The surface we are looking at belongs to an MPN domain-containing protein from an Acidobacteriota bacterium: one face of a helix and a neighbouring loop, covered by an antibody Fv. Every structure here is computed, and each mutation's effect is inferred from a prediction rather than measured.

Here is the target: MIMLDGSAMSAIRRHAAAAYPQECCGALLGRADGRSRLVTAAWPLANTSQDDRQRRFTIGPRDYLNVEARALDEGVSLLGFYHSHPDAAAEPSQYDLLHAWPNIDYIIVSVVRAAPADVTCWRLRDDRVAFAREEIQWRPES

And here is the starting antibody: VH: EVQLVESGGGLIQPGGSLRLSCVVSGFTVSRYWMSWIRQAPGKGLEWVSVINIRGMTFYADSVKGRFTISRDSSQNTLYLQMNSLRAEDTAVYYCARDRVGLDAWGQGTLVTVSS VL: DIQMTQSPSPLSASVGDRVTITCQASQDISKYLNWYQQKPGKAPKLLIHDASTLQAGVPSRFSGSGSGTDFTFTISSLQPEDIATYYCQQSYEFPYTFGGGTKVEIK

Structure prediction before any mutation:
Amino acid sequence: MIMLDGSAMSAIRRHAAAAYPQECCGALLGRADGRSRLVTAAWPLANTSQDDRQRRFTIGPRDYLNVEARALDEGVSLLGFYHSHPDAAAEPSQYDLLHAWPNIDYIIVSVVRAAPADVTCWRLRDDRVAFAREEIQWRPES
Amino acid sequence: EVQLVESGGGLIQPGGSLRLSCVVSGFTVSRYWMSWIRQAPGKGLEWVSVINIRGMTFYADSVKGRFTISRDSSQNTLYLQMNSLRAEDTAVYYCARDRVGLDAWGQGTLVTVSS
Amino acid sequence: DIQMTQSPSPLSASVGDRVTITCQASQDISKYLNWYQQKPGKAPKLLIHDASTLQAGVPSRFSGSGSGTDFTFTISSLQPEDIATYYCQQSYEFPYTFGGGTKVEIK
């Protein structure tokens, strides 16, 4: 199960809305304790979704390493990534599956006519054949 | 001082197996991405494999299914298990730390695959 | 896989010359390009990462530039100790790939 602070969820939704009709992406930062994950921050990765020809949403080794290193320096953990689906369901595509990193969370935000809608969370199965749905919750922003 | 020392190279017949070791000092092997890179005699550099902090592994297509990268944090050592060796696997094998790039390298160990 | 094409190869120059090596990627790799120096019988040494960032302790006569697909490595004034083979390498995606190398020799 993954939980987001309200400020983190709000940041993700604002980014997704601002990028519409294009896909946005970013990193999920926070703490993990066993199977529980708490997202306390979201870091936009503007270069990944729009300037990178290979993907709609792909995180390459250098970007992964950079975010991981920054998270370590700031005393938080890299928990996963988010991206948006403009005018499409919040479900992973075949492309997302082929380019997924294992053992991290993928949050997908559906954006309908510039408005954020459904939010889902997924993890790559251990056999790397399919995504498994993860339970997701978030706090209201105070 | 950061040091990486490879060992386990040698002469082996095609189809054989070798395990390479890379003992590191000056940093903890499991706290960084670690790669193997090889260089055939008189040729350029070829990336072989990486293991990241979370233990995820990736391989060049030429070695996928035959080579296995691993590590042992208690011995601060990186390994490359090489099975079903072919003549084209003949090379000097380097271990390297991947941080901002491959920023620390060992001296290399020679693997020769020949009848 | 991303192909990395280096030129020239080989390169002969005189001490004091400005030396320029180019590296072209088969697709946009942002600035995720590294440069390595390898002297005969030695392991490679990272000189430049992220296209233009010099590693600590690397002499300032070495520099790099570029983004996207076209990258340049420059030695502003060639020294005898700079005789080596230079490799570019992309870290944008797996598999990491290297250029074919540029052997720099003294005339």

Numbering runs sequentially along each chain. Antibody residues carry a VH or VL label, and all others are the target's. At the outset, VH Trp33 lies against Pro61, Tyr64, Leu65 and Trp101 and hydrogen-bonds to Glu68, while loops from both chains meet Arg62. We compare each candidate with the reference, the best design so far.

We begin with VH Asn52Ser + Ile53Phe, where the old residues just graze Trp101 and Glu68, respectively. The pair is predicted to impair binding severely. The serine finds no steady partner, the phenylalanine rests on Glu68, and VH Arg54 loses its hydrogen bond to the Asn103 backbone. Perhaps the reshaped loop fits less well.

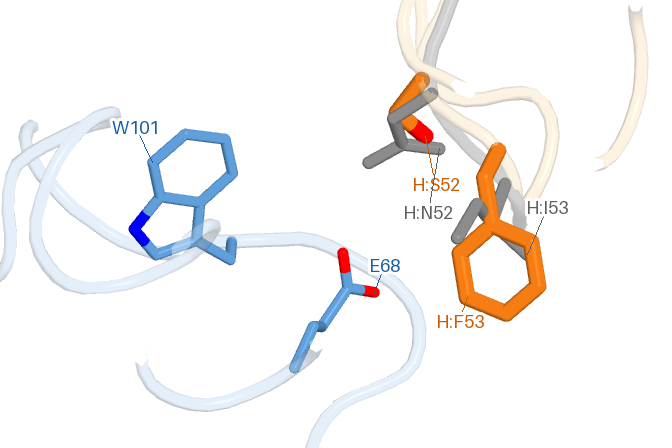
VH Asn52Ser + Ile53Phe beside Glu68 and Trp101, with old side chains gray, new ones orange and target residues blue. The close-ups each come from a single predicted structure, whose polar contacts are dashed; the text follows the consensus of the predictions, so the two can differ.

Now take VL Asp50Ser + Ser91Asn. The aspartate forms a salt bridge with Arg62, and the original serine meets that arginine backbone to backbone. Predicted binding is about unchanged, so the reference stays. A hydrogen bond replaces the salt bridge, while the asparagine keeps the backbone bond and adds packing against Arg62, which may compensate.

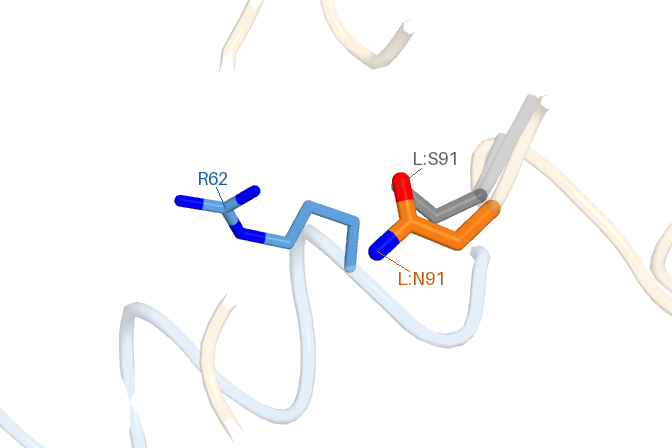
VL Ser91Asn beside the target's Arg62.

In VH Arg54Gln + VL Phe94Leu, we replace an arginine that hydrogen-bonds to the backbones of Leu78 and Asn103, and a ring lying against Pro61 and Trp101. This candidate is expected to be a stronger binder and becomes the reference. The leucine retains the ring's partners. The glutamine keeps the Leu78 bond, nestles against Leu78 and Glu68, and bonds to Glu68 through its backbone. VH Asn52 now bonds to Glu68 too, and VH Arg31 reaches Leu72 and Asp73. Closer seating along the helix is a plausible reason, though we cannot credit either mutation alone.

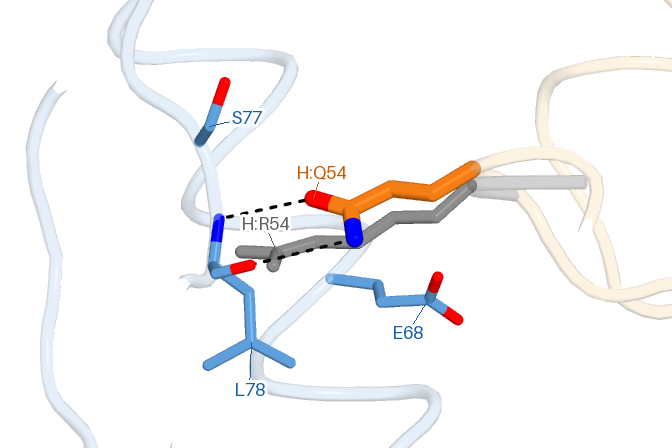
VH Arg54Gln with Glu68, Ser77 and Leu78, the old binder overlaid on the new pose.

VL Ser30Arg + Tyr96Gly changes a serine with no lasting contact and a tyrosine that rests on Pro61. Together they are predicted to weaken binding. The arginine reaches Thr48 and bonds to its backbone, but the glycine loses Pro61. The added contact probably cannot repay the missing ring.

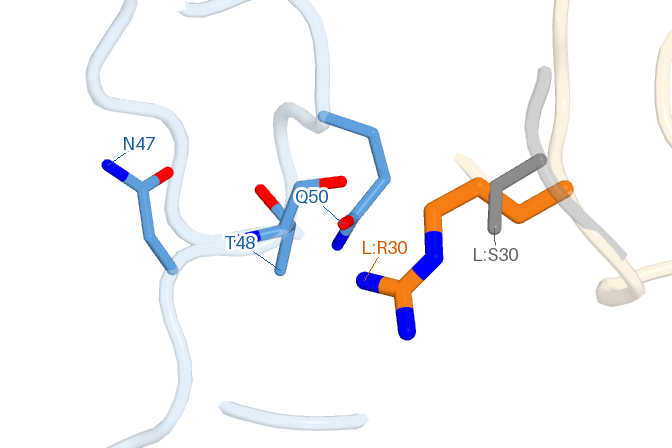
VL Ser30Arg near Asn47, Thr48 and Gln50.

Next comes VH Arg31Asn + VL Tyr96Arg. The original arginine lies along Leu72 and pairs with Asp73; the tyrosine covers Pro61. This combination is predicted to destabilize the complex greatly. No reliable pose emerges, so we can only suspect that those former contacts matter.

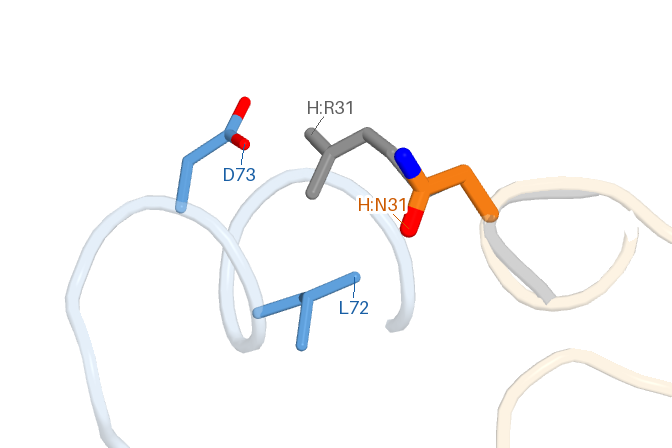
VH Arg31Asn near Leu72 and Asp73, with the variant overlaid on the earlier pose.

VH Arg31Tyr + Ile53Val changes that same arginine, plus an isoleucine that now contacts Glu68, Ala69 and Leu72 and bonds to Glu68 through its backbone. We get what is expected to be a much weaker binder. The tyrosine makes no steady contact, the valine touches only Glu68, and VH Asn52 and VH Gln54 lose their bonds to that glutamate. The hold on the helix seems to loosen.

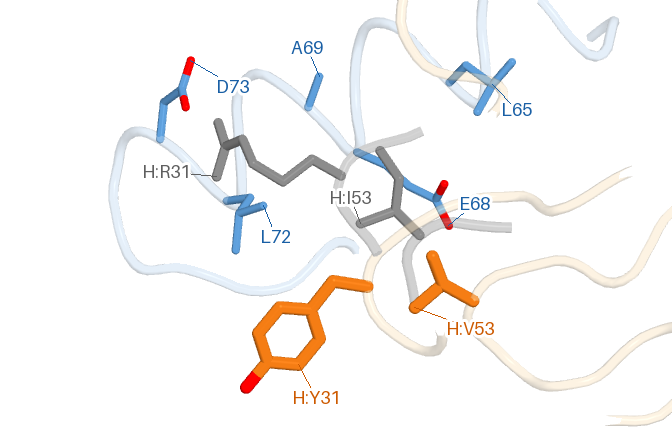
VH Arg31Tyr + Ile53Val with Leu65, Glu68, Ala69, Leu72 and Asp73.

What about VH Ile53Leu + VL Ser30Thr, exchanging the helix-facing isoleucine and the unengaged serine? These mutations are predicted to impair binding. The threonine stays unengaged, the leucine keeps only Glu68, and the salt bridge from VH Arg31 to Asp73 disappears. Since valine also misses Ala69 and Leu72, isoleucine's particular length and branching may suit this spot.

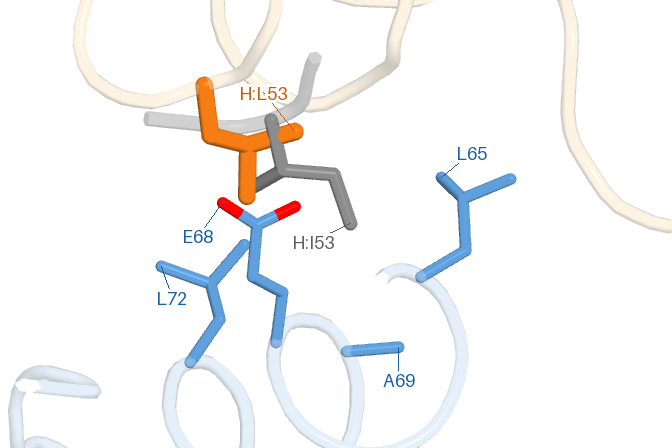
VH Ile53Leu beside Leu65, Glu68, Ala69 and Leu72.

Turn to VL Tyr32Lys + Leu94Tyr. The old tyrosine leans on Arg62, and the leucine on Pro61 and Trp101. The pair is predicted to weaken binding sharply. Both new residues keep those partners, and the lysine adds a salt bridge to Asp63. Across the interface, however, VH Arg31 releases Leu72 and Asp73, suggesting that a local gain comes at the expense of overall fit.

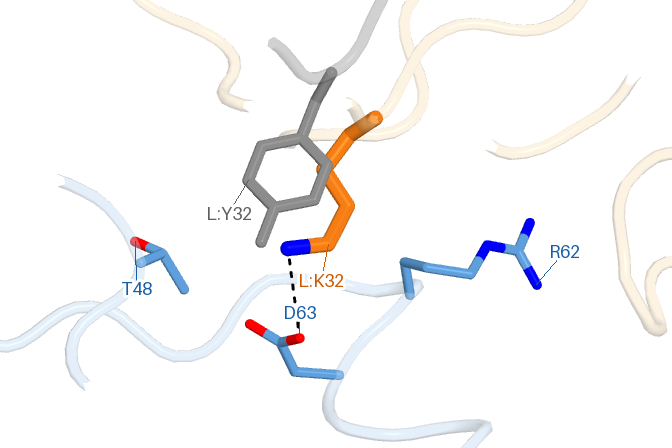
VL Tyr32Lys with Thr48, Arg62 and Asp63.

VH Phe58Leu + Asp98Gly replaces a ring against Trp101 and Pro102 and an aspartate that only brushes Leu65. This candidate is predicted to stabilize the complex, and we carry both mutations forward. The new residues have the same partners, while VH Met56 gains Trp101 and VH Val100 trades its backbone bond to Arg62 for packing. VL Leu94 loses Pro61. Glycine might let its loop settle, but the contacts offer no clear explanation.

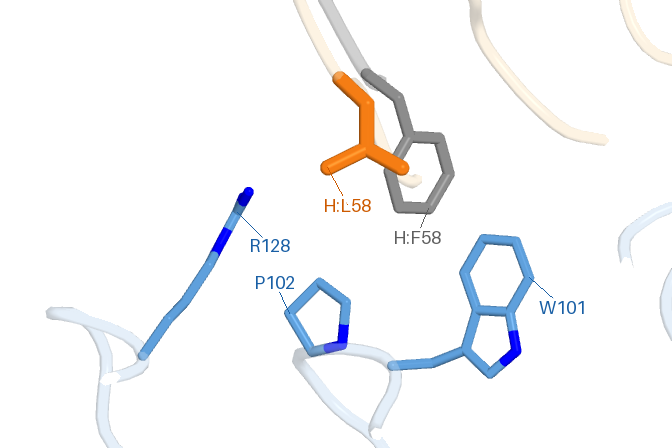
VH Phe58Leu near Trp101, Pro102 and Arg128.

Consider VH Arg99Glu, at a residue making only glancing contact with Arg62 and Leu65. It is expected to be a far weaker binder. The antibody can no longer be placed with confidence, a result those faint contacts do not explain.

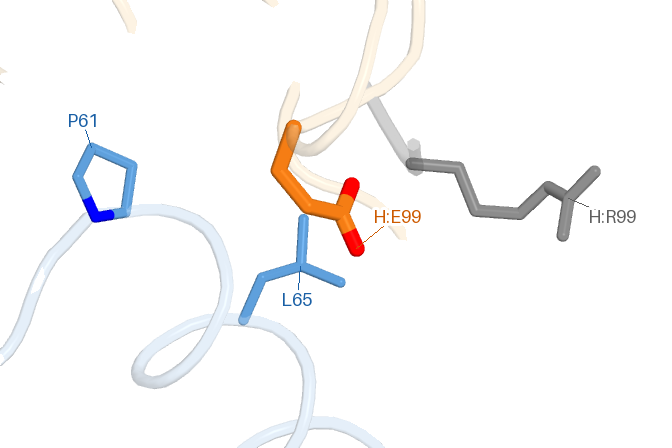
VH Arg99Glu near Pro61 and Leu65, with the variant overlaid on the earlier pose.

With VH Leu58Glu + VL Glu93Ile, we change the leucine on Trp101 and Pro102 and a glutamate that skims Pro61. The combination is predicted to destabilize the complex severely. The antibody adopts another pose, with the new glutamate salt-bridged to Arg62 and the isoleucine grazing Asn66. A charged group probably suits the nonpolar tryptophan and proline patch poorly.

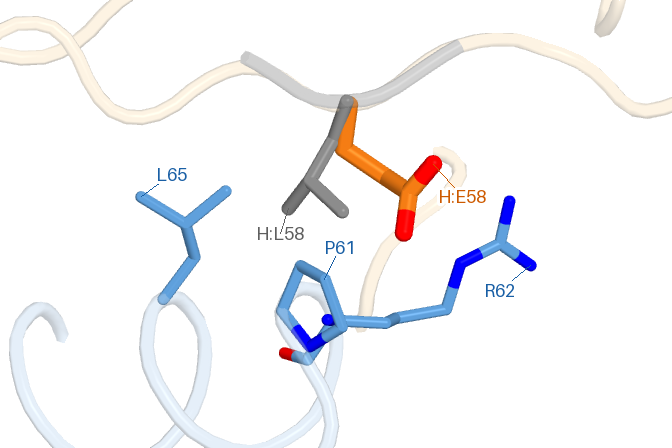
VH Leu58Glu with Pro61, Arg62 and Leu65, the old binder overlaid on the new pose.

VH Trp33Tyr exchanges the ring that spans Pro61, Tyr64, Leu65 and Trp101 and bonds to Glu68. This mutation alone is predicted to impair binding greatly. Tyrosine still bonds to Glu68, but the packing is gone and the pose changes. The broader indole appears necessary to bridge helix and loop.

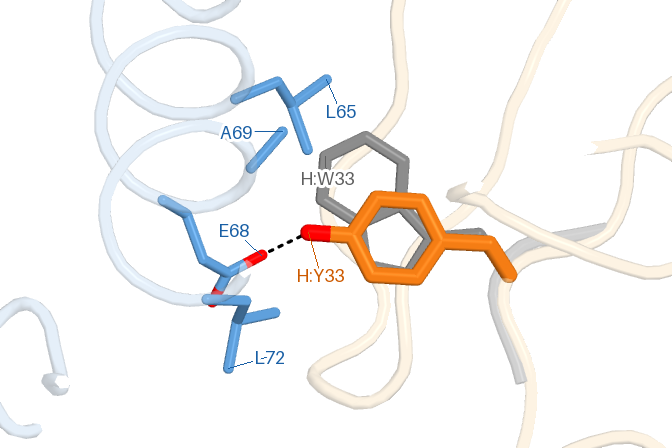
VH Trp33Tyr with Leu65, Glu68, Ala69 and Leu72, the old binder overlaid on the new pose.

In VH Met56Trp, the outgoing methionine lies against Trp101 and Pro102. The change is predicted to weaken binding. Tryptophan keeps both partners and adds packing and a hydrogen bond with Tyr64, so the contacts alone do not account for this. A flexible side chain may simply fit more comfortably.

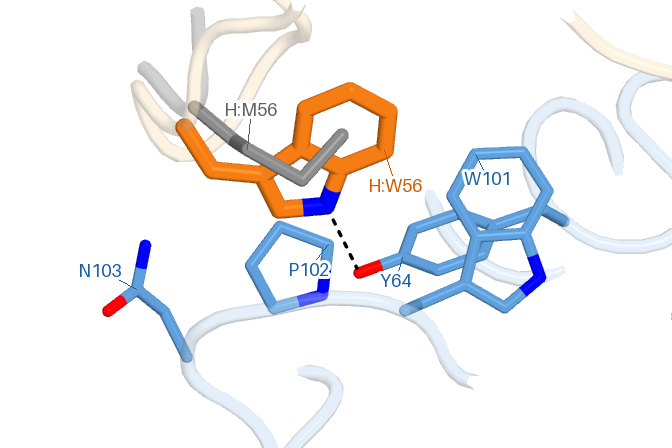
VH Met56Trp among Tyr64, Trp101, Pro102 and Asn103.

VL Asp50Glu + Tyr96Phe revisits the salt bridge to Arg62 and the ring on Pro61. Here we have a candidate expected to be a much weaker binder. Both interactions survive, although VH Leu58 slips off Trp101. The longer acid or the missing hydroxyl could shift the fit, but the size of the effect remains unexplained.

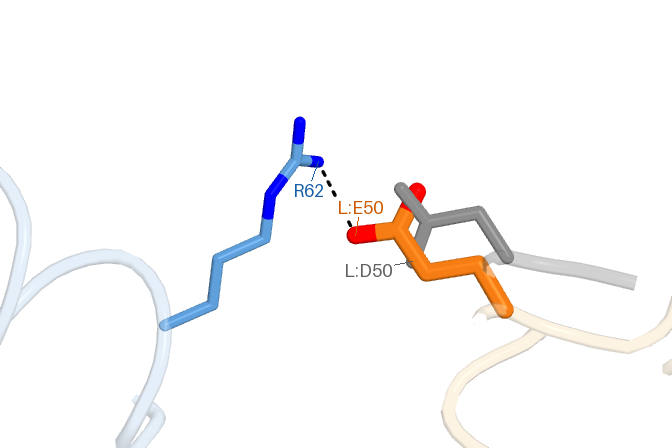
VL Asp50Glu beside the target's Arg62.

VH Asn52Leu replaces an asparagine that touches Glu68 and hydrogen-bonds to it. The mutation is predicted to strengthen binding, giving us a new reference. Leucine settles against Tyr64, and VH Ile53 picks up packing on Leu72, while VH Met56 leaves Trp101. Nonpolar contact with the tyrosine is apparently worth more here than the hydrogen bond.

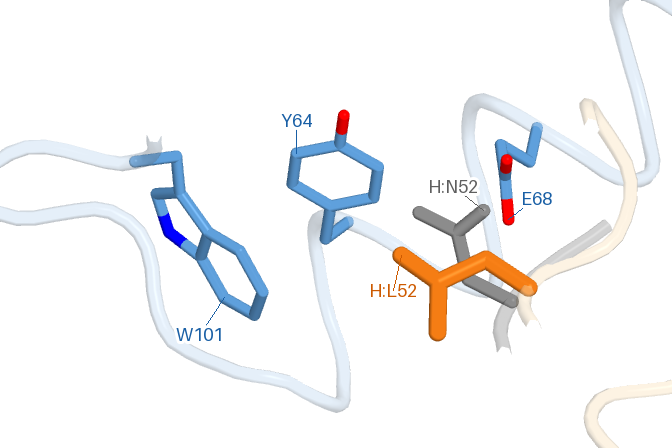
VH Asn52Leu with Tyr64, Glu68 and Trp101.

Now take VH Arg99Asp + VL Tyr32Leu. The arginine brushes Arg62 and Leu65, and the tyrosine rests on Arg62. Binding is predicted to stay much the same, and we keep the reference. The aspartate just reaches Leu65, and the leucine just reaches Arg62. Since aspartate is tolerated in this pairing, negative charge alone is unlikely to explain the earlier glutamate result.

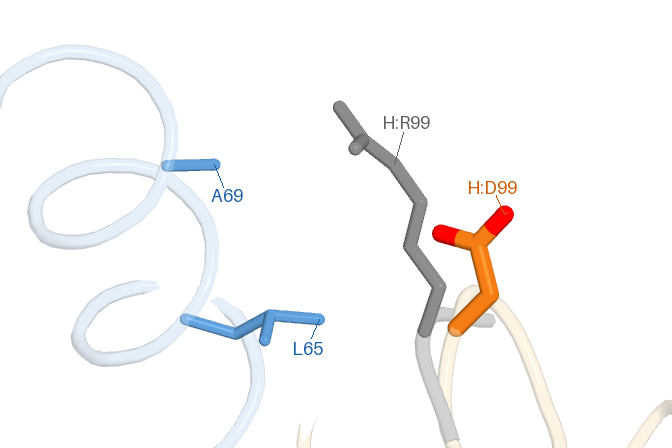
VH Arg99Asp near Leu65 and Ala69.

Our best design therefore carries VH Asn52Leu + Arg54Gln + Phe58Leu + Asp98Gly together with VL Phe94Leu. Its interface is modelled with confidence, and it is expected to be a far stronger binder than the starting antibody.

Here is its sequence: VH: EVQLVESGGGLIQPGGSLRLSCVVSGFTVSRYWMSWIRQAPGKGLEWVSVILIQGMTLYADSVKGRFTISRDSSQNTLYLQMNSLRAEDTAVYYCARGRVGLDAWGQGTLVTVSS VL: DIQMTQSPSPLSASVGDRVTITCQASQDISKYLNWYQQKPGKAPKLLIHDASTLQAGVPSRFSGSGSGTDFTFTISSLQPEDIATYYCQQSYELPYTFGGGTKVEIK

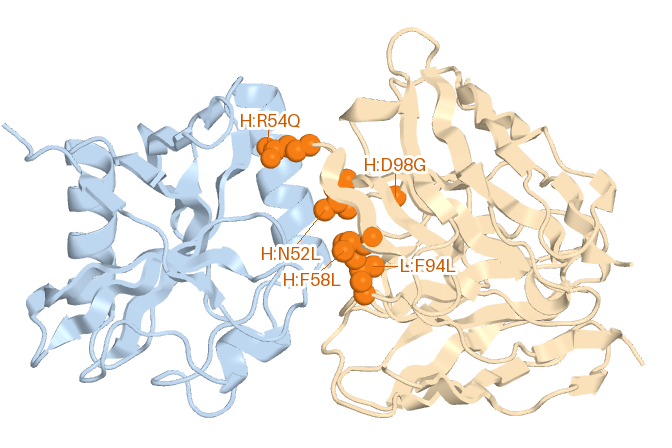
The whole final complex, with the target pale blue, the binder pale orange and side chains that differ from the start as orange spheres.

So what does this target want? At the centre, the predictions favor the broad ring of VH Trp33 between helix and loop, with nonpolar VH Leu52 against Tyr64. Along the helix, they favor branched VH Ile53 on Glu68, Ala69 and Leu72, positive VH Arg31 opposite Asp73, and neutral, polar VH Gln54 reaching the Leu78 backbone. The Trp101 and Pro102 patch takes moderately sized hydrophobic residues: VH Met56, VH Leu58 and VL Leu94. VL Tyr96 covers Pro61, and Arg62 sits against VH Val100 and VL Tyr32, with a short polar partner in VL Asp50. Many of these preferences rest on paired mutations and remain tentative.

The predictions argue against tyrosine at VH 33, tryptophan at VH 56 and glutamate at VH 99, and, less directly, against an acid at VH 58 or replacing VL Tyr96. Above all, they favor keeping the close fit across helix and loop over adding a hydrogen bond or salt bridge that disturbs it.